# Side-chain preferences of a nanobody against a Tissierella 4Fe-4S Mo/W bis-MGD-type domain

A surface built largely from loops poses a difficult chemical problem, because its charged groups and exposed backbone must trade water for partners on the binder. The site studied here, on a 4Fe-4S Mo/W bis-MGD-type domain-containing protein from Tissierella, mixed such groups with hydrophobic side chains. All structures and binding changes were computed, and none was measured in the laboratory.

Target sequence: MQCQICPMKCELNIEENKEDNSYKVSGNRCPQGQKYALKEMTEPSRVVFSRVLLDSGPMSRLHVKTDDIVPSYLKDKFIEIIENTRVKAPVSKGAIIIEDIMNTGINVISTRKVNKI

Starting nanobody: QVQLQESGGGLVQPGGSLRLSCAASGSIASIARRGWYRQPPGKQREWVATISSILTAYYADSVKGRFAISRDNAKNTVYLQMNDLKPEDTAVYYCNAYWFGLSSWGQGTQVTVSS

Computed backbone of the complex, before any changes:
Amino acid sequence: MQCQICPMKCELNIEENKEDNSYKVSGNRCPQGQKYALKEMTEPSRVVFSRVLLDSGPMSRLHVKTDDIVPSYLKDKFIEIIENTRVKAPVSKGAIIIEDIMNTGINVISTRKVNKI
Amino acid sequence: QVQLQESGGGLVQPGGSLRLSCAASGSIASIARRGWYRQPPGKQREWVATISSILTAYYADSVKGRFAISRDNAKNTVYLQMNDLKPEDTAVYYCNAYWFGLSSWGQGTQVTVSS
Repeated sequence: MQCQICPMKCELNIEENKEDNSYKVSGNRCPQGQKYALKEMTEPSRVVFSRVLLDSGPMSRLHVKTDDIVPSYLKDKFIEIIENTRVKAPVSKGAIIIEDIMNTGINVISTRKVNKI
Repeated sequence: QVQLQESGGGLVQPGGSLRLSCAASGSIASIARRGWYRQPPGKQREWVATISSILTAYYADSVKGRFAISRDNAKNTVYLQMNDLKPEDTAVYYCNAYWFGLSSWGQGTQVTVSS
């Protein structure tokens, strides 16, 4: 797996030691690469649900989700970006709100239709 | 790295159908966003369709309603069902895998629609 912590983008190798339920991480050039790999091995990837800021709509925020599963180490950064994104009504259900978030190929889409007010 | 193998191209009459396949192998093949692009003769490569690992699909307007992208995650294979083919669909079709700003491409398969 490729480490996404810093610009070095180290290619990480993960080996499982089943005798003591531990993992050996190599290829990292800093301690954060090891933490990144271990978090990915212990937390499942999932769709991220959050809210963006909404202008000219019936409410101040719009519920959104990712259109793919998101690696666990990216979840907090995705939520940070999403919560600071502003969109203007009207918005169609399934509309792409953020395209290619963090160059992952993952889009953030609206879960609902909202009309302009 | 992701390695891609395309198949299913050929010669077909207008109104006909073809199904393209793209098998993938490599460390991220099951996660990567997969897609189809095409390069018509003398033109730049253009996007056709993409599909996420959870089967969320998007299409270019020019193929909407005629083409269907699908994905079999167990086989790491993506398909493009092309129906109601027109002469303007003639192109080299490339499959693609995209992850963290990195694109991997197949070798391309020729689709020719001609009477």

Residues were numbered sequentially along each chain, without an antibody numbering scheme. Each mutant was made from, and compared with, the best design up to that point, called the working design.

## The CDR3 loop and the flank of CDR2

The first change was F100G. The binder's Phe100 lay against target Gln4, Leu74 and Thr104, and its backbone hydrogen-bonded to that of Asn103. The mutant was predicted to bind more weakly than the working design. Glycine kept the backbone bond but lost the side-chain contacts, which suggested that the ring supplied useful packing.

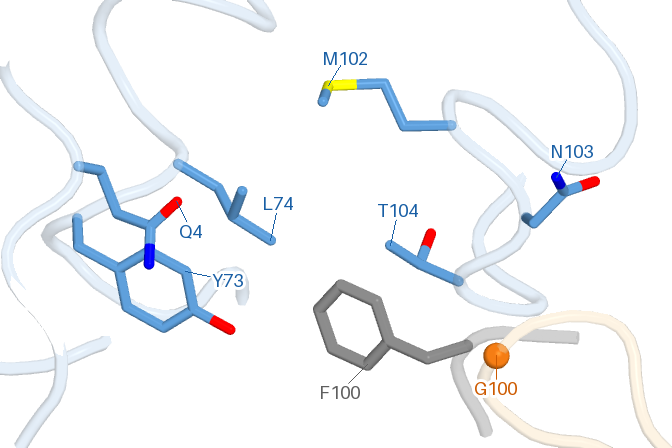
F100G near target Gln4, Leu74, Asn103 and Thr104, with the old side chain gray, the new one orange and target residues blue. Throughout, dashed lines are the polar contacts of just the one model drawn; the description keeps to bonds found in a majority of the models.

Y58L replaced a CDR2 tyrosine that hydrogen-bonded to target Asp67 and touched both it and Ile96. In the model, this mutant roughly matched the working design and was not adopted. Leucine retained only the Ile96 contact, so the hydrogen bond appeared dispensable.

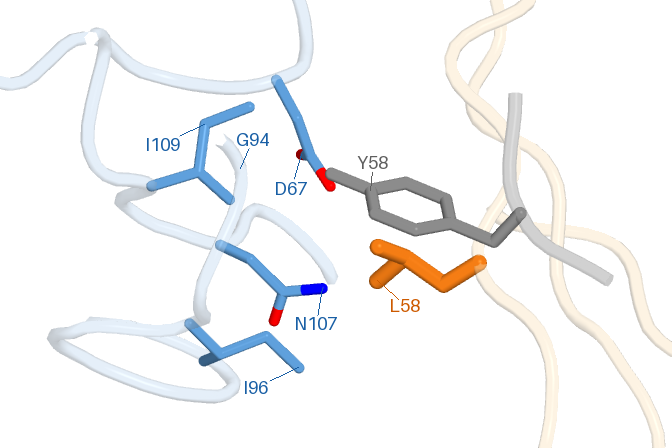
Y58L beside target Asp67 and Ile96.

G101A added a methyl group to a CDR3 glycine that made a backbone hydrogen bond with target Asn103. The mutant was computed to be a looser binder. The pose shifted, both backbone bonds to Asn103 disappeared, and binder Tyr98 parted from target Asp100. The loop may have needed a conformation most accessible to glycine.

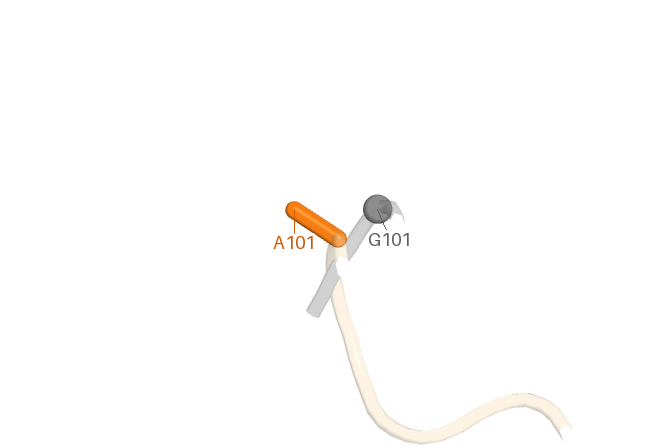
G101A, with the old binder laid onto the new pose and no target residue close enough to draw.

## Arg33 and the aromatic residues of CDR3

R33F altered a CDR1 arginine that formed a salt bridge with target Asp67, rested against Gly105 and hydrogen-bonded to its backbone. According to the model, affinity fell sharply. No reliable pose emerged, plausibly because a phenyl ring offered neither charge nor hydrogen-bond donors.

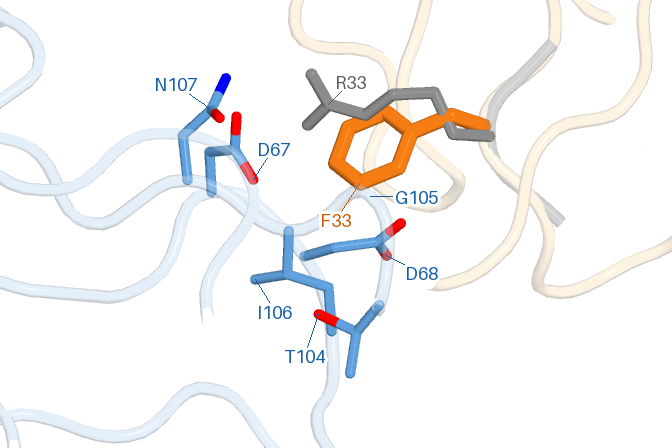
R33F laid onto the earlier pose, near target Asp67 and Gly105.

The next mutant paired R33Y, at the same arginine, with L102V, at a CDR3 leucine that only grazed target Gln2. Predicted affinity worsened greatly, and the complex could not be placed with confidence. The two changes were not separated, although R33F made the loss of arginine the likelier cause.

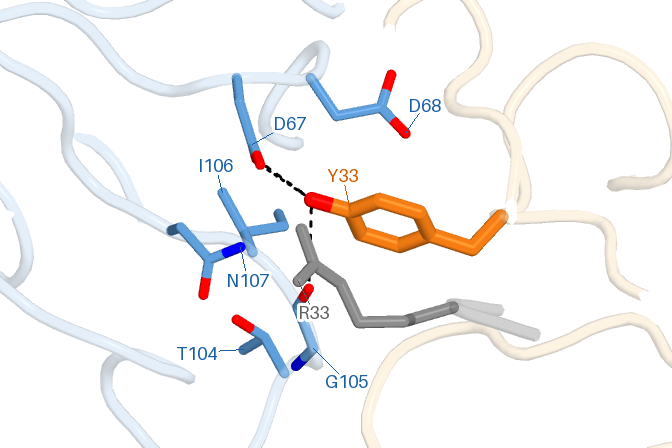
R33Y near target Asp67 and Gly105.

Y98F removed the hydroxyl from a CDR3 tyrosine that hydrogen-bonded to target Asp100 and lay against Asp100, Thr104 and Gly105. This binder was predicted to be far weaker. In a shifted pose, Phe98 merely brushed Thr104 and both backbone bonds to Asn103 were lost, although binder Phe100 reached Pro71 and Ile106. The hydroxyl probably helped hold the loop in register.

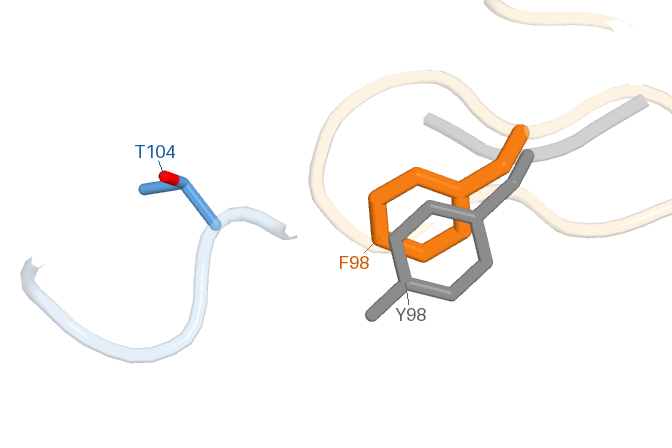
Y98F near target Thr104, with the old binder laid onto the new pose.

W99M exchanged the neighbouring tryptophan, which touched target Pro71 and Thr104. The mutant was expected to outperform the working design, and it took that design's place. Met99 made only glancing contact with Asn103 and Thr104, while binder Ser52 gained contact with Asp67 and Tyr98 lost Thr104. These contacts did not explain the gain, though a flexible side chain may have been easier to accommodate.

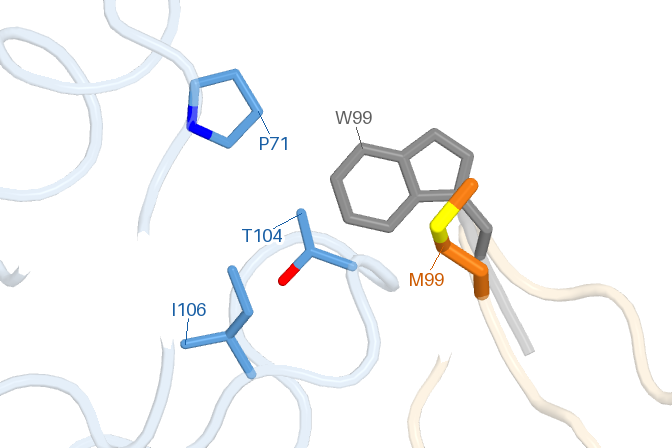
W99M beside target Pro71, Thr104 and Ile106.

## The CDR2 serines and their CDR1 and CDR3 counterparts

S53D and G101F were introduced together. Binder Ser53 hydrogen-bonded to target Asp68 through both backbone and side chain, and Gly101 bonded to the backbone of Asn103. Binding was computed to be much looser, with no trustworthy pose. Repulsion between aspartates or crowding by the new ring could each have been responsible.

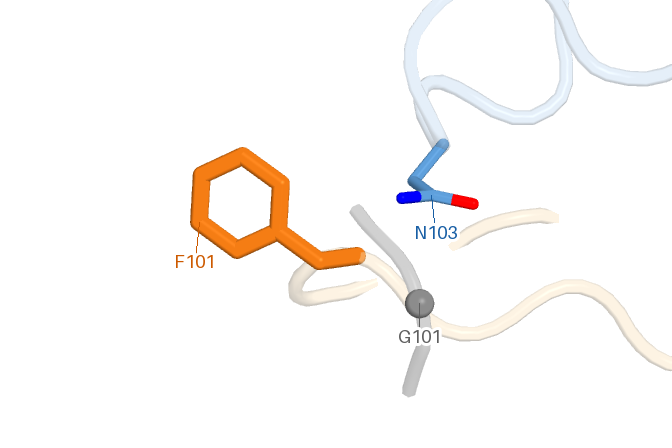
G101F beside target Asn103.

S52G stripped the side chain from a serine that hydrogen-bonded to the backbone of target Asp67 and touched Asp67 and Asp68. The model indicated lower affinity. Glycine scarcely reached Asp68 and lost the hydrogen bond, suggesting that the small hydroxyl helped secure CDR2.

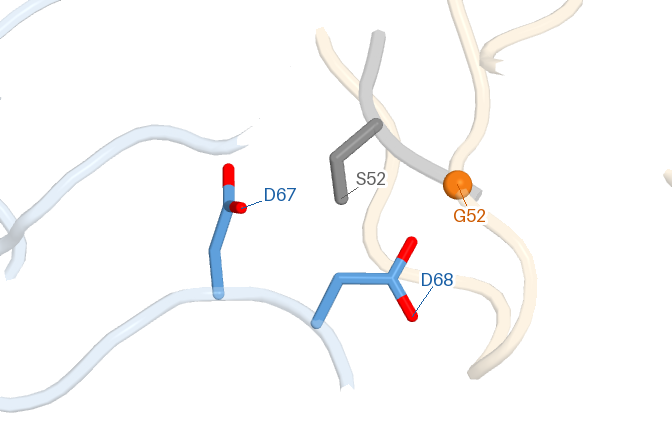
S52G beside target Asp67 and Asp68.

S52N enlarged that serine, while Y98M replaced the tyrosine that contacted target Asp100 and Gly105. Predicted affinity dropped steeply, and no dependable pose remained. Methionine could not supply the hydrogen bond to Asp100, which may have been enough, so the effect of asparagine stayed unresolved.

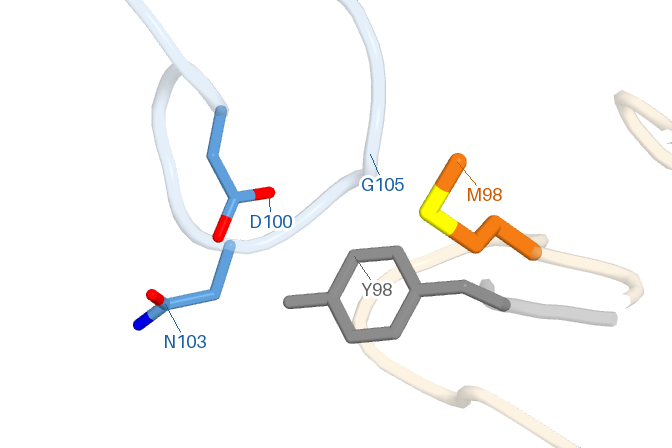
Y98M near target Asp100, Asn103 and Gly105.

R33S and S53A shortened the arginine that engaged target Asp67 and Gly105 and removed the hydroxyl bonded to Asp68. This mutant was predicted to bind far more weakly, and its placement was uncertain. Both changes withdrew partners from the adjacent aspartates, but their shares of the loss could not be assigned.

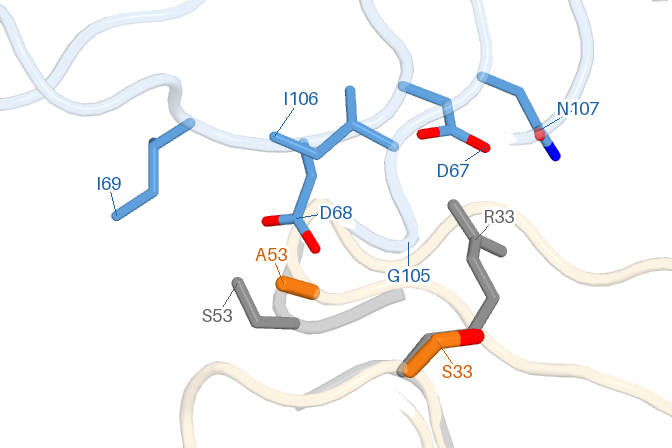
R33S and S53A laid onto the earlier pose, near target Asp67, Asp68 and Gly105.

## Polar partners of the target's aspartates

Y98Q put an amide in place of the phenol that bonded to target Asp100 and rested against Gly105. In the prediction, the working design remained by far the better binder. The mutant yielded no credible pose, implying that polarity alone could not replace tyrosine's reach and shape.

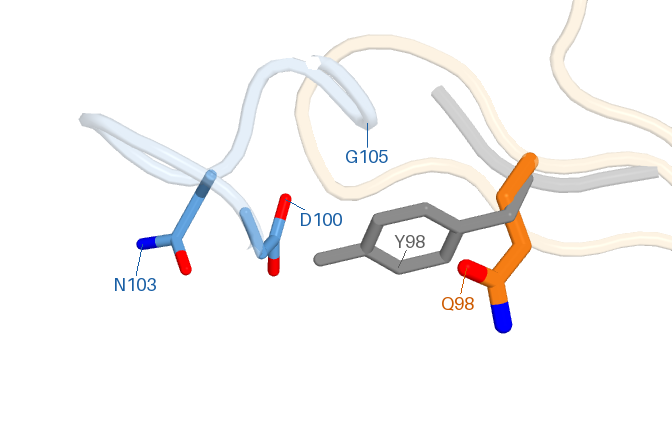
Y98Q laid onto the earlier pose, near target Asp100 and Gly105.

R33Q neutralised the arginine that paired with target Asp67 and contacted Gly105. Binding was modelled as looser. Glutamine kept the hydrogen bond to the Gly105 backbone but lost the packing and the salt bridge. A long, flexible donor apparently did part of arginine's work, which would explain a milder penalty than that of R33F.

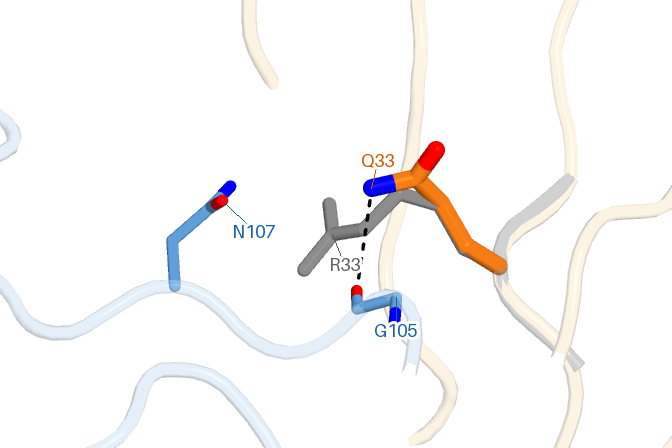
R33Q near target Gly105 and Asn107, with the old binder laid onto the new pose.

Y58H returned to the tyrosine that bonded to target Asp67 and touched Ile96. The model pointed to higher affinity, and this mutant became the working design. Histidine kept both interactions in a shifted pose, while binder Ser52 lost its packing against Asp67. The smaller polar ring may have fitted better, but the contacts alone did not account for the gain.

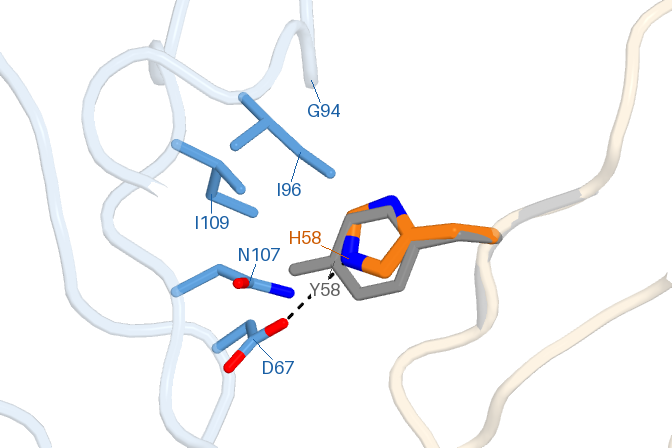
Y58H near target Asp67 and Ile96, with the old binder laid onto the new pose.

## CDR3 and the edge of CDR1

F100L replaced the binder phenylalanine, which at this stage touched target Thr104 and bonded to the Asn103 backbone. Predicted affinity worsened greatly. The pose moved and leucine kept only the backbone bond, suggesting that hydrophobicity could not substitute for a flat ring.

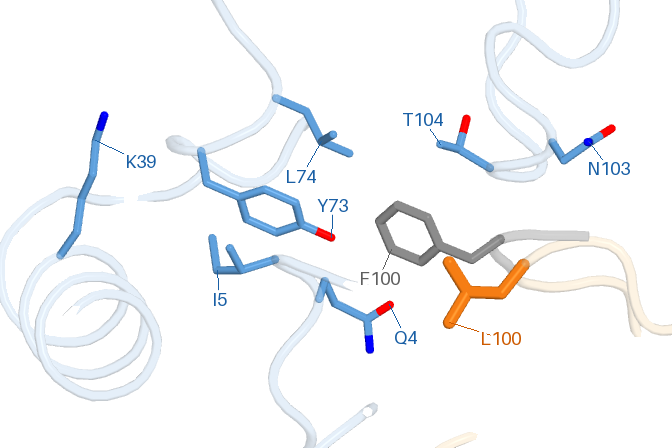
F100L near target Leu74, Asn103 and Thr104.

I31T was then combined with L102V. Binder Ile31, in CDR1, only skimmed target Asp68, and Leu102 had no persistent contact. The mutant was predicted to bind more strongly and became the working design. Thr31 lightly touched Asp68 and Ile69, while Val102 remained unengaged. Threonine may have suited this polar edge, but neither change could be credited alone.

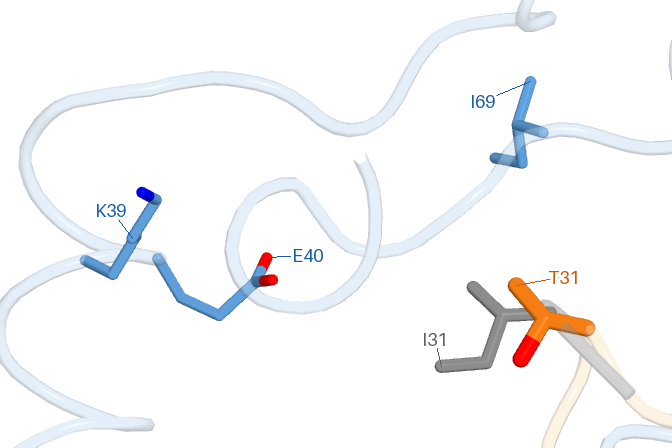
I31T near target Lys39, Glu40 and Ile69.

Y98F was tested again in this background, where the tyrosine still bonded to target Asp100 and touched Gly105. The working design was expected to remain much the better binder. Phe98 kept both packing contacts, and binder Arg33 regained its Asp67 salt bridge and Gly105 hydrogen bond, which the working design lacked. The loss therefore pointed to the missing hydroxyl.

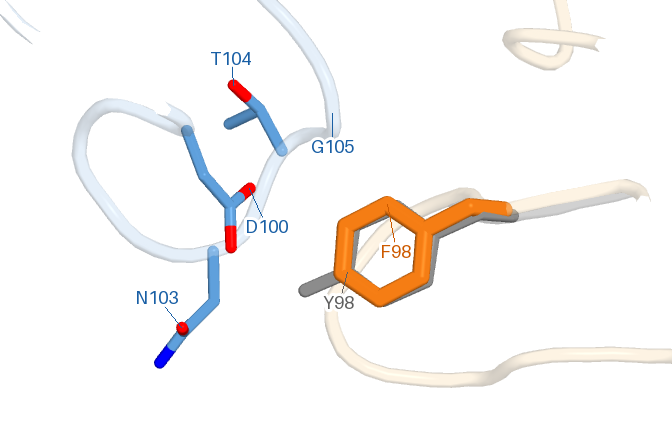
Y98F beside target Asp100 and Gly105.

F100V shortened the binder phenylalanine, which now lay against target Leu74 and Thr104 and bonded to the Asn103 backbone. Computed binding was far looser. Valine only grazed Gln4, Asn103 and Thr104 and lost the backbone bond, although Arg33 again recovered its polar contacts. The missing ring was the probable cause; why glycine had cost less, in an earlier background, was unclear.

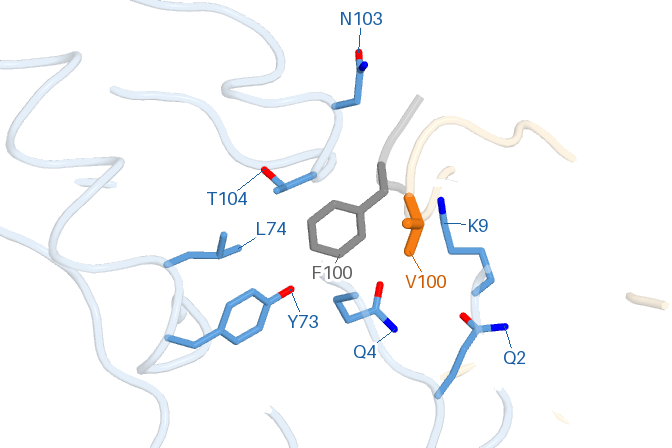
F100V near target Gln4, Leu74, Asn103 and Thr104.

## What the target asked of a binder

The best design carried I31T, Y58H, W99M and L102V. It had a confidently modelled interface and was predicted to bind far better than the starting nanobody.

Final sequence: QVQLQESGGGLVQPGGSLRLSCAASGSIASTARRGWYRQPPGKQREWVATISSILTAHYADSVKGRFAISRDNAKNTVYLQMNDLKPEDTAVYYCNAYMFGVSSWGQGTQVTVSS

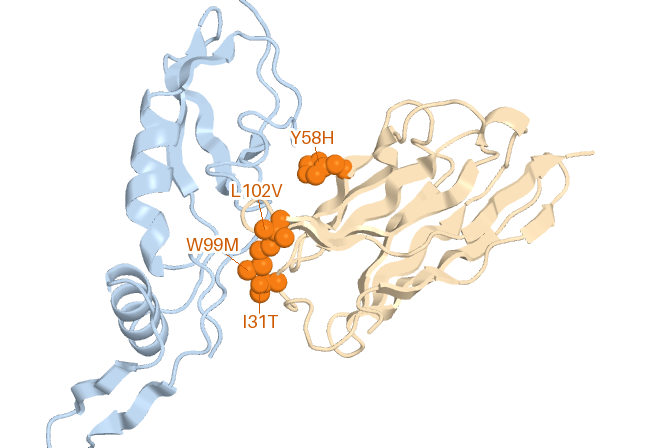
The final complex, with the target pale blue, the binder pale orange and the side chains that differ from the start as orange spheres.

In CDR3, the predictions favored tyrosine at 98 to hydrogen-bond with target Asp100, phenylalanine at 100 against Leu74 and Thr104, and glycine at 101, so that the loop's backbone could pair with Asn103. Methionine was preferred to tryptophan at 99.

In CDR2, they favored a small hydroxyl at 52 for the backbone of target Asp67, and histidine at 58 between Asp67 and Ile96. Ser53, Ile54 and Thr56 completed the contacts with Asp67 and Asp68, though none was tested alone. In CDR1, arginine was preferred at 33, even though it only rested against Gly105 in the final model. Thr31 and Val102 were supported only as a pair.

The predictions argued against removing the Tyr98 hydroxyl or the Ser52 side chain, replacing the Phe100 ring with glycine or an aliphatic residue, adding a side chain at 101, and placing a neutral residue, particularly an aromatic one, at 33.